# Antibody substitutions against a Gallibacterium helicase

A lone lysine stands among the many acidic side chains of this site on a Gallibacterium helicase. The binder is an antibody Fv.

Target: MFWSDEEDVISHQYAYFSIKGVQYIIDFSSDPDLIANFTELDSRICEIVAGHHSYTVKFAVREYYEDHHNNKYLFDAPEDHNFGRKDIQQLKEFLEKFLYEHFKQYQVECYCFIAERDSLNRMYRKMCKRRHLLLADFEPIYGLGNEQNCFIIKTPLYKER

Starting design: VH: QVQLVQSGAEVKKPGSSVKVSCKASGGSQRYYIIHWVRQAPGQGLEWIGRIFAGYGKTNYNQKFKGRATITADKSTSTAYMELSSLRSEDTAVYYCARPHDFFTRGLAYWGQGTLVTVSS VL: QIQLTQSPSSLSASVGDRVTITCSASSSRRSMYWYQQKPGKAPKAWIYYTKKLYSGVPSRFSGSGSGTDYTLTISSLQPEDFATYYCQQTQGTTYTFGGGTKVEIK

Folding the sequences together gives this model.
Amino acid sequence: MFWSDEEDVISHQYAYFSIKGVQYIIDFSSDPDLIANFTELDSRICEIVAGHHSYTVKFAVREYYEDHHNNKYLFDAPEDHNFGRKDIQQLKEFLEKFLYEHFKQYQVECYCFIAERDSLNRMYRKMCKRRHLLLADFEPIYGLGNEQNCFIIKTPLYKER
Amino acid sequence: QVQLVQSGAEVKKPGSSVKVSCKASGGSQRYYIIHWVRQAPGQGLEWIGRIFAGYGKTNYNQKFKGRATITADKSTSTAYMELSSLRSEDTAVYYCARPHDFFTRGLAYWGQGTLVTVSS
Amino acid sequence: QIQLTQSPSSLSASVGDRVTITCSASSSRRSMYWYQQKPGKAPKAWIYYTKKLYSGVPSRFSGSGSGTDYTLTISSLQPEDFATYYCQQTQGTTYTFGGGTKVEIK
Repeated sequence: MFWSDEEDVISHQYAYFSIKGVQYIIDFSSDPDLIANFTELDSRICEIVAGHHSYTVKFAVREYYEDHHNNKYLFDAPEDHNFGRKDIQQLKEFLEKFLYEHFKQYQVECYCFIAERDSLNRMYRKMCKRRHLLLADFEPIYGLGNEQNCFIIKTPLYKER
Repeated sequence: QVQLVQSGAEVKKPGSSVKVSCKASGGSQRYYIIHWVRQAPGQGLEWIGRIFAGYGKTNYNQKFKGRATITADKSTSTAYMELSSLRSEDTAVYYCARPHDFFTRGLAYWGQGTLVTVSS
Repeated sequence: QIQLTQSPSSLSASVGDRVTITCSASSSRRSMYWYQQKPGKAPKAWIYYTKKLYSGVPSRFSGSGSGTDYTLTISSLQPEDFATYYCQQTQGTTYTFGGGTKVEIK
């Protein structure tokens, strides 16, 4: 269930989900300029993604995503959206399920993402350590980048070179 | 609100250097990208380079490589652009700018600009 | 590196006119970004990802294009739209601006 901007040269897919009545977007992009930003942060990222079918992954509150001048930051501490532990658990579940469904549909070898906030970094690290069963055969790599906030997920389609 | 506040105007002699500052405020993001763009009087916009604040990684327009040095101080949320061996054609307004986040490439926020005048 | 050629470099138009500004890239690109700049002011982000408007940009503005050819269109020019418009592109880590198109009142 992914929407796509099919008029763009860049392969770009997104989906919506809701938590506590607030609508969110998860966005997958094959834009090589975004991948280049990751490889600039750590040469290990370049070694892993070079020659592989790769996507970047980002999620956001839908209204904030669609308004780039809005100063509200995505998934600021739960207090901005009254997020409790249940809401965070539901969020993790959505992110993992959408990642799996995207992989099945688009045959992706690598996913790249970055935590722009410390709380997001902690959440992503926990998700890598305690993955959903659907992602059992996926290999997360974390601690990338000088600030250890970049992440790669190798899918079962990833072939070592 | 995201704000980028730059240092004041400077008058410099040819052959000297200038260092312009850009203080970022109003955002909760720890990792962001600061770009430097200049505009000579009556001319268009010219990209100088960028820095991944918090990481220190830089990328430069080849035209400025060797003369421009972009740095950042994470503790003060301030980026700097230093241009050496100044010439009269370096007279311009120097802007800092940043995208909304790591995944966007449009320069959503701009500083007010710093006029650098190079005259003998 | 990639070069961006804007045309026209300037144009004169009346309030209510439909205005189209073009930006041609020296090689095929995936998207285009646009900025509005008024004299003595910093540029303002105007259009991102070819056709999406930044917050506060009036709906009379639109963007389109693909490959090497991109446009910014103002469907009905208003007095506040007189400005210089810049296109901008990325290739890898490198940013490039077009030369600008000045829109003047007739």

All structures and binding outcomes here are computed predictions, with nothing measured. H: and L: mark the binder's heavy and light chains, each numbered sequentially, and unprefixed residues are the target's. Each step modifies the incumbent, the best design so far, and is compared with it.

## Step 1. H: arginine 105 to isoleucine and L: tyrosine 49 to lysine

In CDR-H3, H:Arg105 forms salt bridges with Asp31 and Asp33 and rests against Leu34. In CDR-L2, L:Tyr49 grazes Asp5, Ile10 and His12. Is predicted binding tighter, looser or the same?

Result: Tighter, and both substitutions are kept. H:Ile105 retains the Leu34 contact without the salt bridges, L:Lys49 approaches His12 and Asp27, and CDR-H3 gains hydrogen bonds to Lys58. A hydrophobic partner may suit Leu34, and a positive one Asp27, but neither substitution is tested alone.

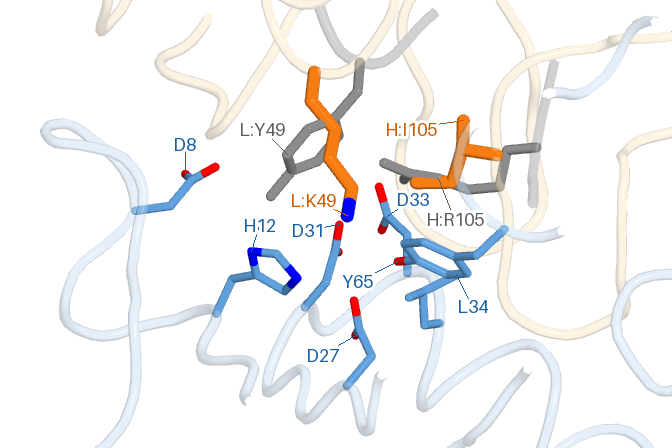
H: arginine 105 to isoleucine and L: tyrosine 49 to lysine, old side chains gray and new orange, with target residues including Asp27, Asp33 and Leu34 blue. Dashes in these pictures mark polar contacts in a single prediction; only those that persist from model to model count as bonds in the text.

## Step 2. H: tyrosine 31 to serine and H: aspartate 101 to arginine

H:Tyr31 in CDR-H1 lies against Glu116 and Glu147. H:Asp101 in CDR-H3 pairs with Lys58 and touches Leu74 and Phe75. Is the modelled binder better, worse or equivalent?

Result: Far worse, so the incumbent stays. No reliable pose emerges. Losing the aromatic contacts and placing a positive charge beside Lys58 could both contribute.

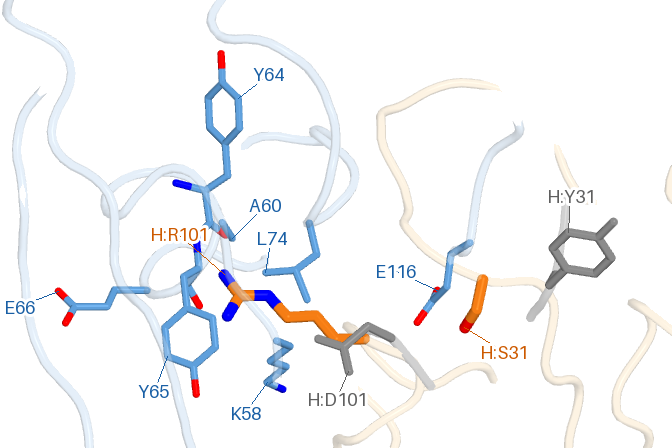
H: tyrosine 31 to serine and H: aspartate 101 to arginine, overlaid on the earlier pose near Lys58 and Glu116.

## Step 3. H: phenylalanine 52 to tyrosine

H:Phe52 in CDR-H2 leans on the helical residues Asn37 and Leu41. Going by predictions, would I regret ordering this?

Result: No, predicted binding improves, and H:Tyr52 is kept. It preserves both contacts and hydrogen-bonds to the Asn37 backbone. The hydroxyl probably adds a polar anchor without sacrificing the ring's packing.

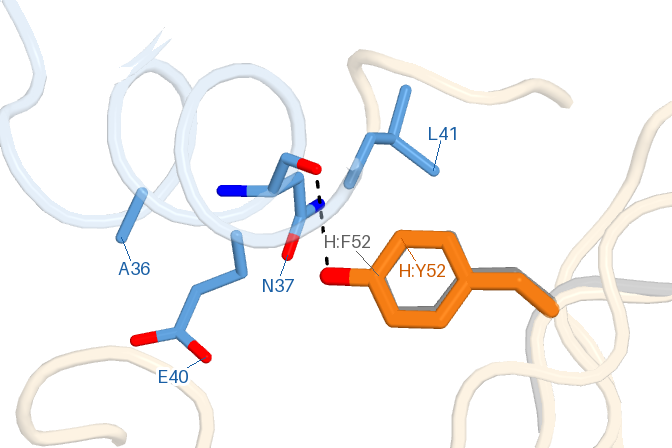
H: phenylalanine 52 to tyrosine, with Asn37 and Leu41.

## Step 4. H: tyrosine 52 to glutamine and H: histidine 100 to leucine

H:Tyr52 engages Asn37 and Leu41, while H:His100 in CDR-H3 hydrogen-bonds to His68 and touches Leu74. Is this pair expected to benefit engagement?

Result: No, it is about neutral and is not kept. H:Gln52 preserves the Asn37 backbone bond and adds one to Glu40, while H:Leu100 still touches His68. New polar contacts may offset lost packing.

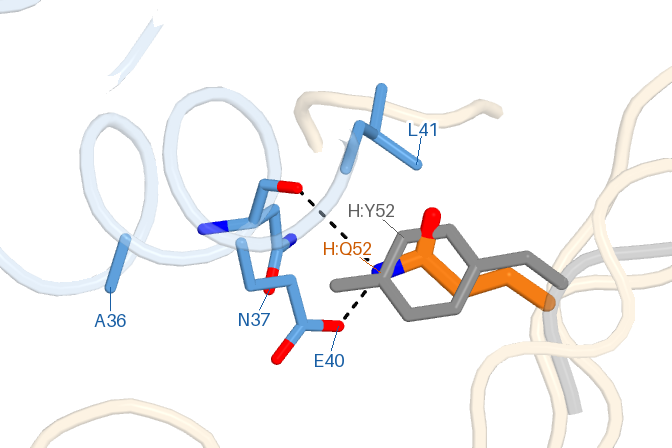
H: tyrosine 52 to glutamine, with Asn37, Glu40 and Leu41.

## Step 5. L: serine 31 to threonine

L:Ser31 in CDR-L1 only brushes Glu7 and Ile10. What is the computed verdict: tighter, looser or the same?

Result: About the same, and the incumbent stands. L:Thr31 hardly reaches Ile10, so its extra methyl group probably buries little surface.

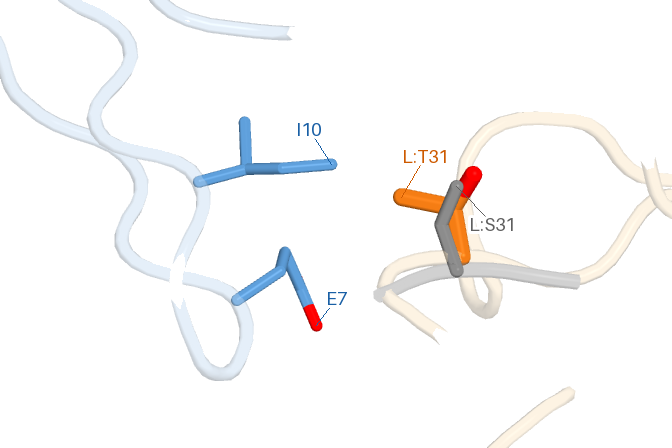
L: serine 31 to threonine, with Glu7 and Ile10.

## Step 6. H: aspartate 101 to glutamate

H:Asp101 forms its Lys58 salt bridge beside Phe75, close to the like-charged Glu116. Should we expect a better, worse or equivalent binder?

Result: Far worse, and aspartate stays. The variant cannot be placed with confidence. Since the charge is unchanged, length is the likely problem: an extra methylene could misalign the salt bridge or push the carboxylate toward Glu116.

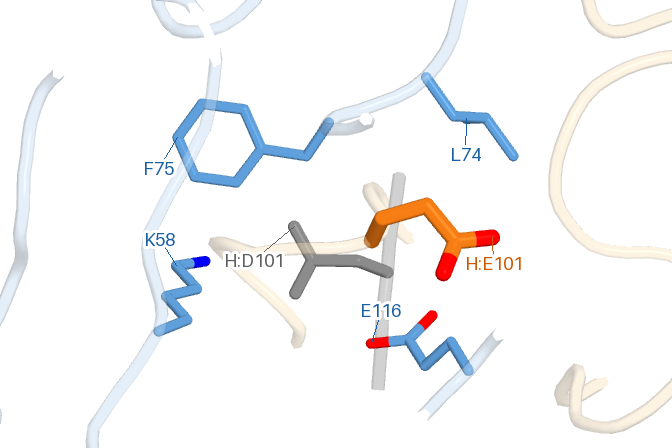
H: aspartate 101 to glutamate, overlaid on the earlier pose near Lys58, Phe75 and Glu116.

## Step 7. L: tyrosine 48 to arginine

The framework residue L:Tyr48 has no stable target contact in the incumbent. Would ordering this be cause for regret, as modelled?

Result: Not really, as predicted binding is essentially unchanged. The incumbent stays. L:Arg48 merely skims Tyr65, apparently too lightly to matter.

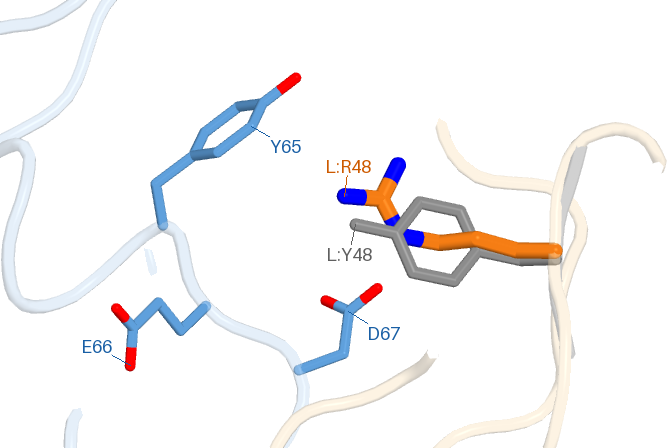
L: tyrosine 48 to arginine, with Tyr65, Glu66 and Asp67.

## Step 8. L: tyrosine 48 to isoleucine

The same unengaged L:Tyr48 now gives way to a branched hydrocarbon. Can this be regarded as beneficial for predicted engagement?

Result: No, it is inconsequential and is set aside. L:Ile48 finds no lasting partner either, suggesting a tolerant position outside the core interface.

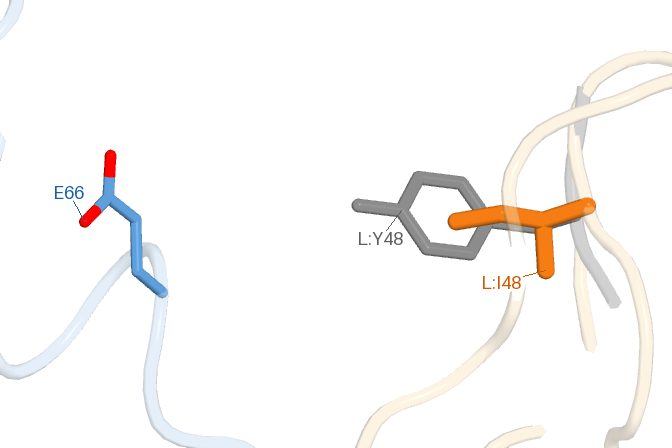
L: tyrosine 48 to isoleucine, with Glu66.

## Step 9. H: arginine 30 to histidine and L: glycine 92 to serine

H:Arg30 in CDR-H1 forms a salt bridge with Asp118 and a backbone-to-backbone hydrogen bond with Glu116. In CDR-L3, the L:Gly92 backbone bonds to Asp33. Does modelled binding tighten, loosen or hold?

Result: It loosens, and neither substitution is kept. L:Ser92 preserves its bond, but H:His30 only grazes Glu116 and Asp118, and neighbouring H:Gln29 and H:Tyr31 lose hydrogen bonds. Shorter, mostly neutral histidine plausibly suits this acidic patch less well, though serine's share is not isolated.

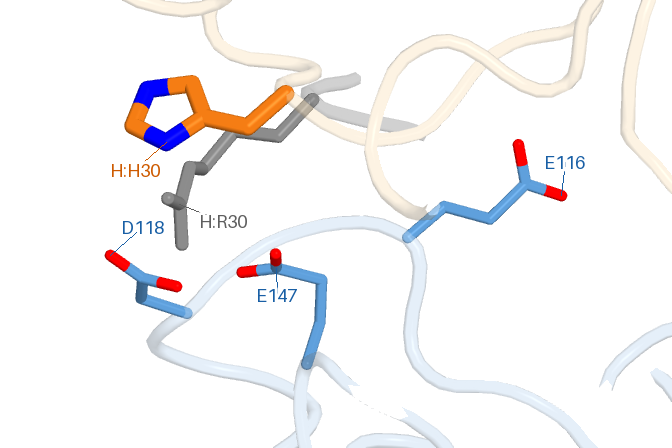
H: arginine 30 to histidine, with Glu116, Asp118 and Glu147.

## Step 10. H: phenylalanine 102 to leucine

H:Phe102 in CDR-H3 nestles among Asn37, Phe38, Leu41, Ile114 and Glu116. Is the predicted binder better, worse or equivalent?

Result: Roughly equivalent, so phenylalanine stays. H:Leu102 packs less widely but keeps Ile114 and Glu116, along with its backbone's hydrogen bonds to Asn37 and Glu116. These seem sufficient without a ring.

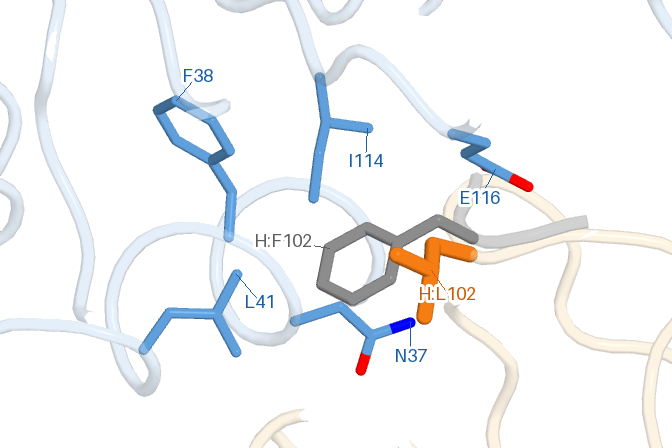
H: phenylalanine 102 to leucine, with Phe38, Leu41, Ile114 and Glu116.

## Step 11. L: arginine 30 to serine

L:Arg30 in CDR-L1 lies across Val9, Ile10 and Pro32. Do the predictions suggest I would regret this order?

Result: Not really, since computed binding hardly moves. The incumbent remains. L:Ser30 gives up that packing and just brushes Asp8 and Asp31, so the arginine's contacts probably contribute little.

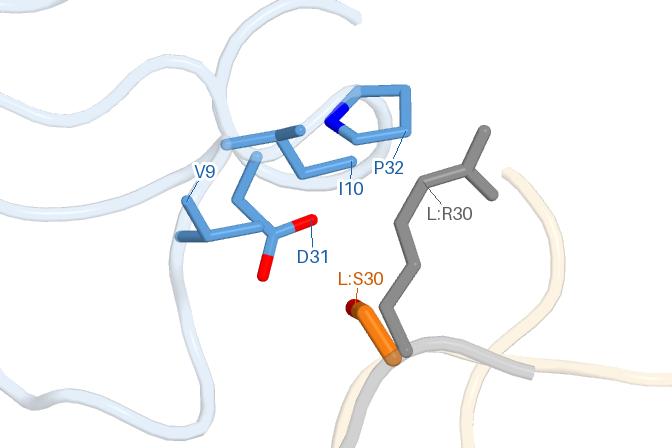
L: arginine 30 to serine, with Val9, Ile10 and Pro32.

## Step 12. H: glycine 54 to glutamine

H:Gly54 in CDR-H2 makes glancing contact with Glu147. Does adding a side chain benefit modelled engagement?

Result: No, it makes little difference, and glycine stays. H:Gln54 remains at the margin of Glu147, its amide apparently finding no useful partner.

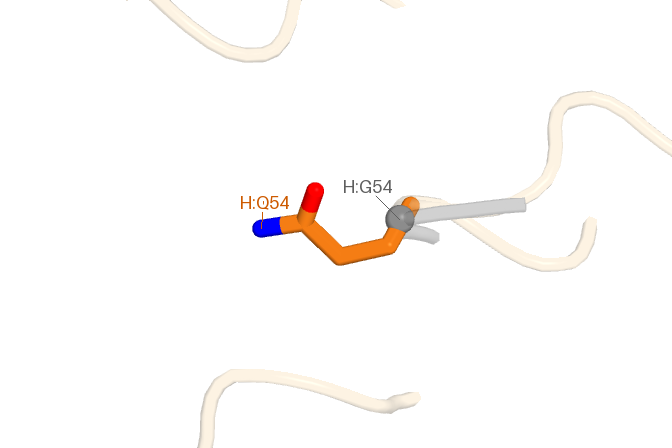
H: glycine 54 to glutamine, with no target residue close enough to draw.

## Step 13. H: arginine 50 to histidine

H:Arg50 in CDR-H2 hydrogen-bonds to Asn37. Is binding predicted to be tighter, looser or the same?

Result: Much the same, leaving the incumbent in place. H:His50 has no steady partner, while H:Tyr52 shifts its bond from the backbone of Asn37 to the side chain, which may compensate.

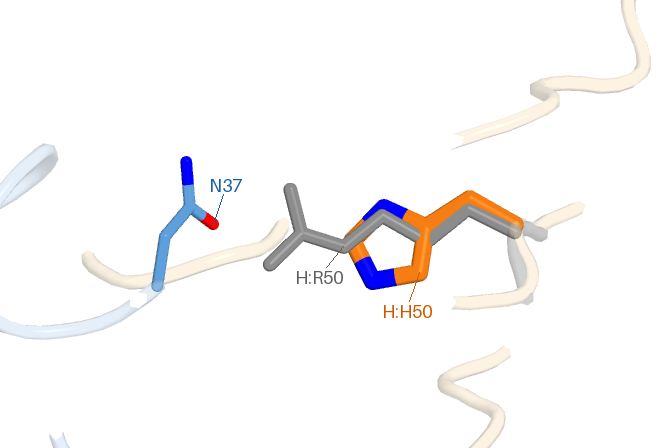
H: arginine 50 to histidine, with Asn37.

## Step 14. H: aspartate 101 to tryptophan and H: phenylalanine 103 to threonine

H:Asp101 pairs with Lys58. Nearby in CDR-H3, H:Phe103 sits among Leu34, Phe38, Thr56, Cys112, Phe113 and Ile114. Is the computed binder better, worse or equivalent?

Result: Far worse, with no trustworthy pose, and both are discarded. Tryptophan replaces the charge with bulk, and threonine probably underfills a largely hydrophobic pocket. Either could explain the loss.

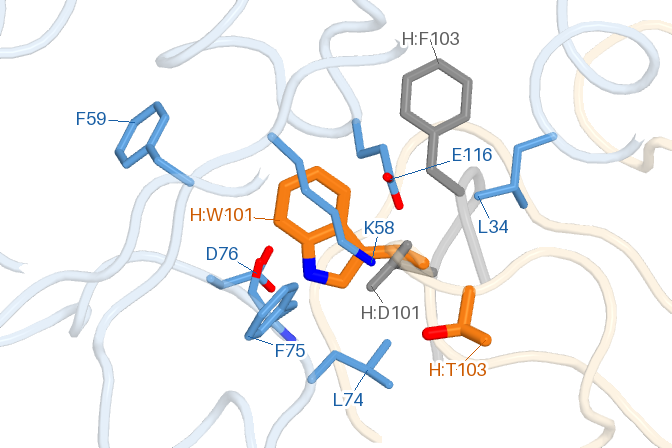
H: aspartate 101 to tryptophan and H: phenylalanine 103 to threonine, overlaid on the earlier pose near Leu34, Lys58 and Phe75.

## Step 15. H: aspartate 101 to arginine

This time H:Asp101, the partner of Lys58, changes to arginine alone. Would the prediction make me regret ordering it?

Result: Probably, as predicted binding gets far worse and the pose is uncertain. Aspartate stays. Arginine might seem suited to nearby Glu116, but its length and repulsion from Lys58 likely dominate. This substitution could by itself account for step 2.

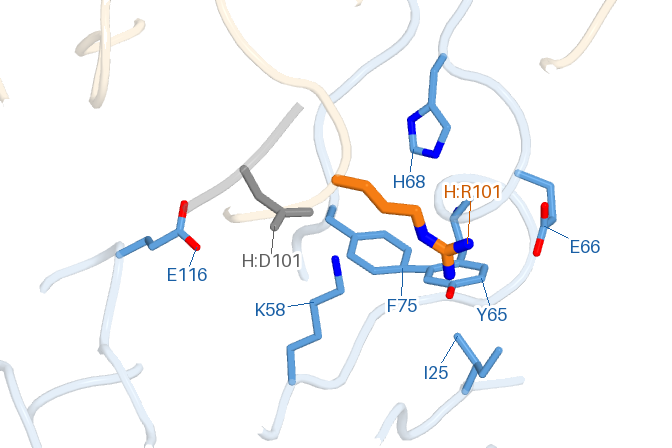
H: aspartate 101 to arginine, overlaid on the earlier pose near Lys58 and Glu116.

## Step 16. H: aspartate 101 to asparagine and L: serine 55 to tyrosine

H:Asp101 holds Lys58, while L:Ser55 in CDR-L2 hydrogen-bonds to Asp67 and His69. Is the pair beneficial for predicted engagement?

Result: No, it is detrimental, and the incumbent stands. H:Asn101 scarcely reaches Lys58, H:Thr104 loses its bond to that lysine, and L:Tyr55 has no stable contact. Lost charge pairing and lost loop bonds may both matter.

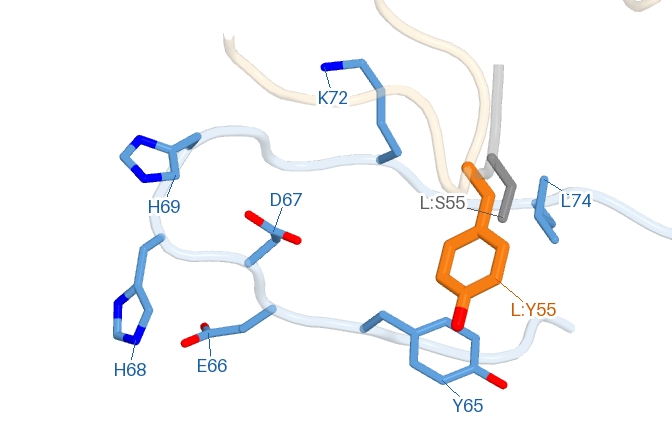
L: serine 55 to tyrosine, with Asp67, His68 and His69.

## Step 17. H: isoleucine 33 to phenylalanine

H:Ile33 in CDR-H1 lightly touches Asn37. What is the predicted verdict: tighter, looser or the same?

Result: Tighter, and the substitution is kept. H:Phe33 also only grazes Asn37, so its own contacts do not explain the gain. The ring may reposition H:Tyr52, which leaves Asn37 to rest on Ile114 and hydrogen-bond to Glu116.

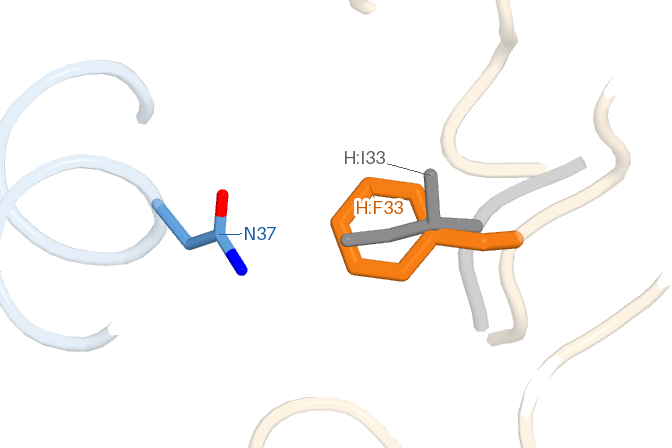
H: isoleucine 33 to phenylalanine, with Asn37.

## What this target wants

The best design carries H:Phe33, H:Tyr52, H:Ile105 and L:Lys49. It has a confidently modelled interface and is predicted to bind far better than the start.

Final design: VH: QVQLVQSGAEVKKPGSSVKVSCKASGGSQRYYFIHWVRQAPGQGLEWIGRIYAGYGKTNYNQKFKGRATITADKSTSTAYMELSSLRSEDTAVYYCARPHDFFTIGLAYWGQGTLVTVSS VL: QIQLTQSPSSLSASVGDRVTITCSASSSRRSMYWYQQKPGKAPKAWIYKTKKLYSGVPSRFSGSGSGTDYTLTISSLQPEDFATYYCQQTQGTTYTFGGGTKVEIK

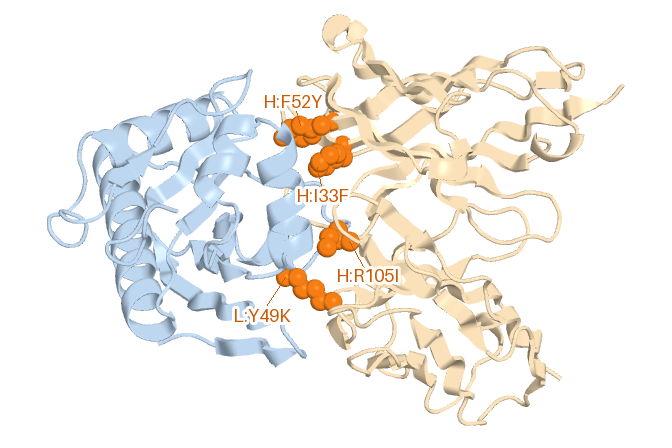
The final complex, target pale blue and binder pale orange, with side chains that differ from the start as orange spheres.

The predictions favor, above all, a short acid facing Lys58. Every variant lacking H:Asp101 fares worse, even with glutamate. Beside it, H:Phe102, H:Phe103 and H:Ile105 cover the hydrophobic surface around Leu34, Phe38 and Ile114, and H:Leu102 serves about equally well.

They also favor a hydrogen-bonding side chain such as H:Tyr52, along with the ring of H:Phe33. On the weaker evidence of paired substitutions, they prefer positive H:Arg30 and L:Lys49 opposite Asp118 and Asp27, and small, polar L:Ser55 beside Asp67.

The substitutions tried at L:Arg30, L:Ser31, L:Tyr48, H:Arg50 and H:Gly54 change little. What the predictions chiefly discourage is lengthening H:Asp101 or reversing its charge, and, less certainly, neutralizing it or H:Arg30, shrinking H:Phe103 or enlarging L:Ser55.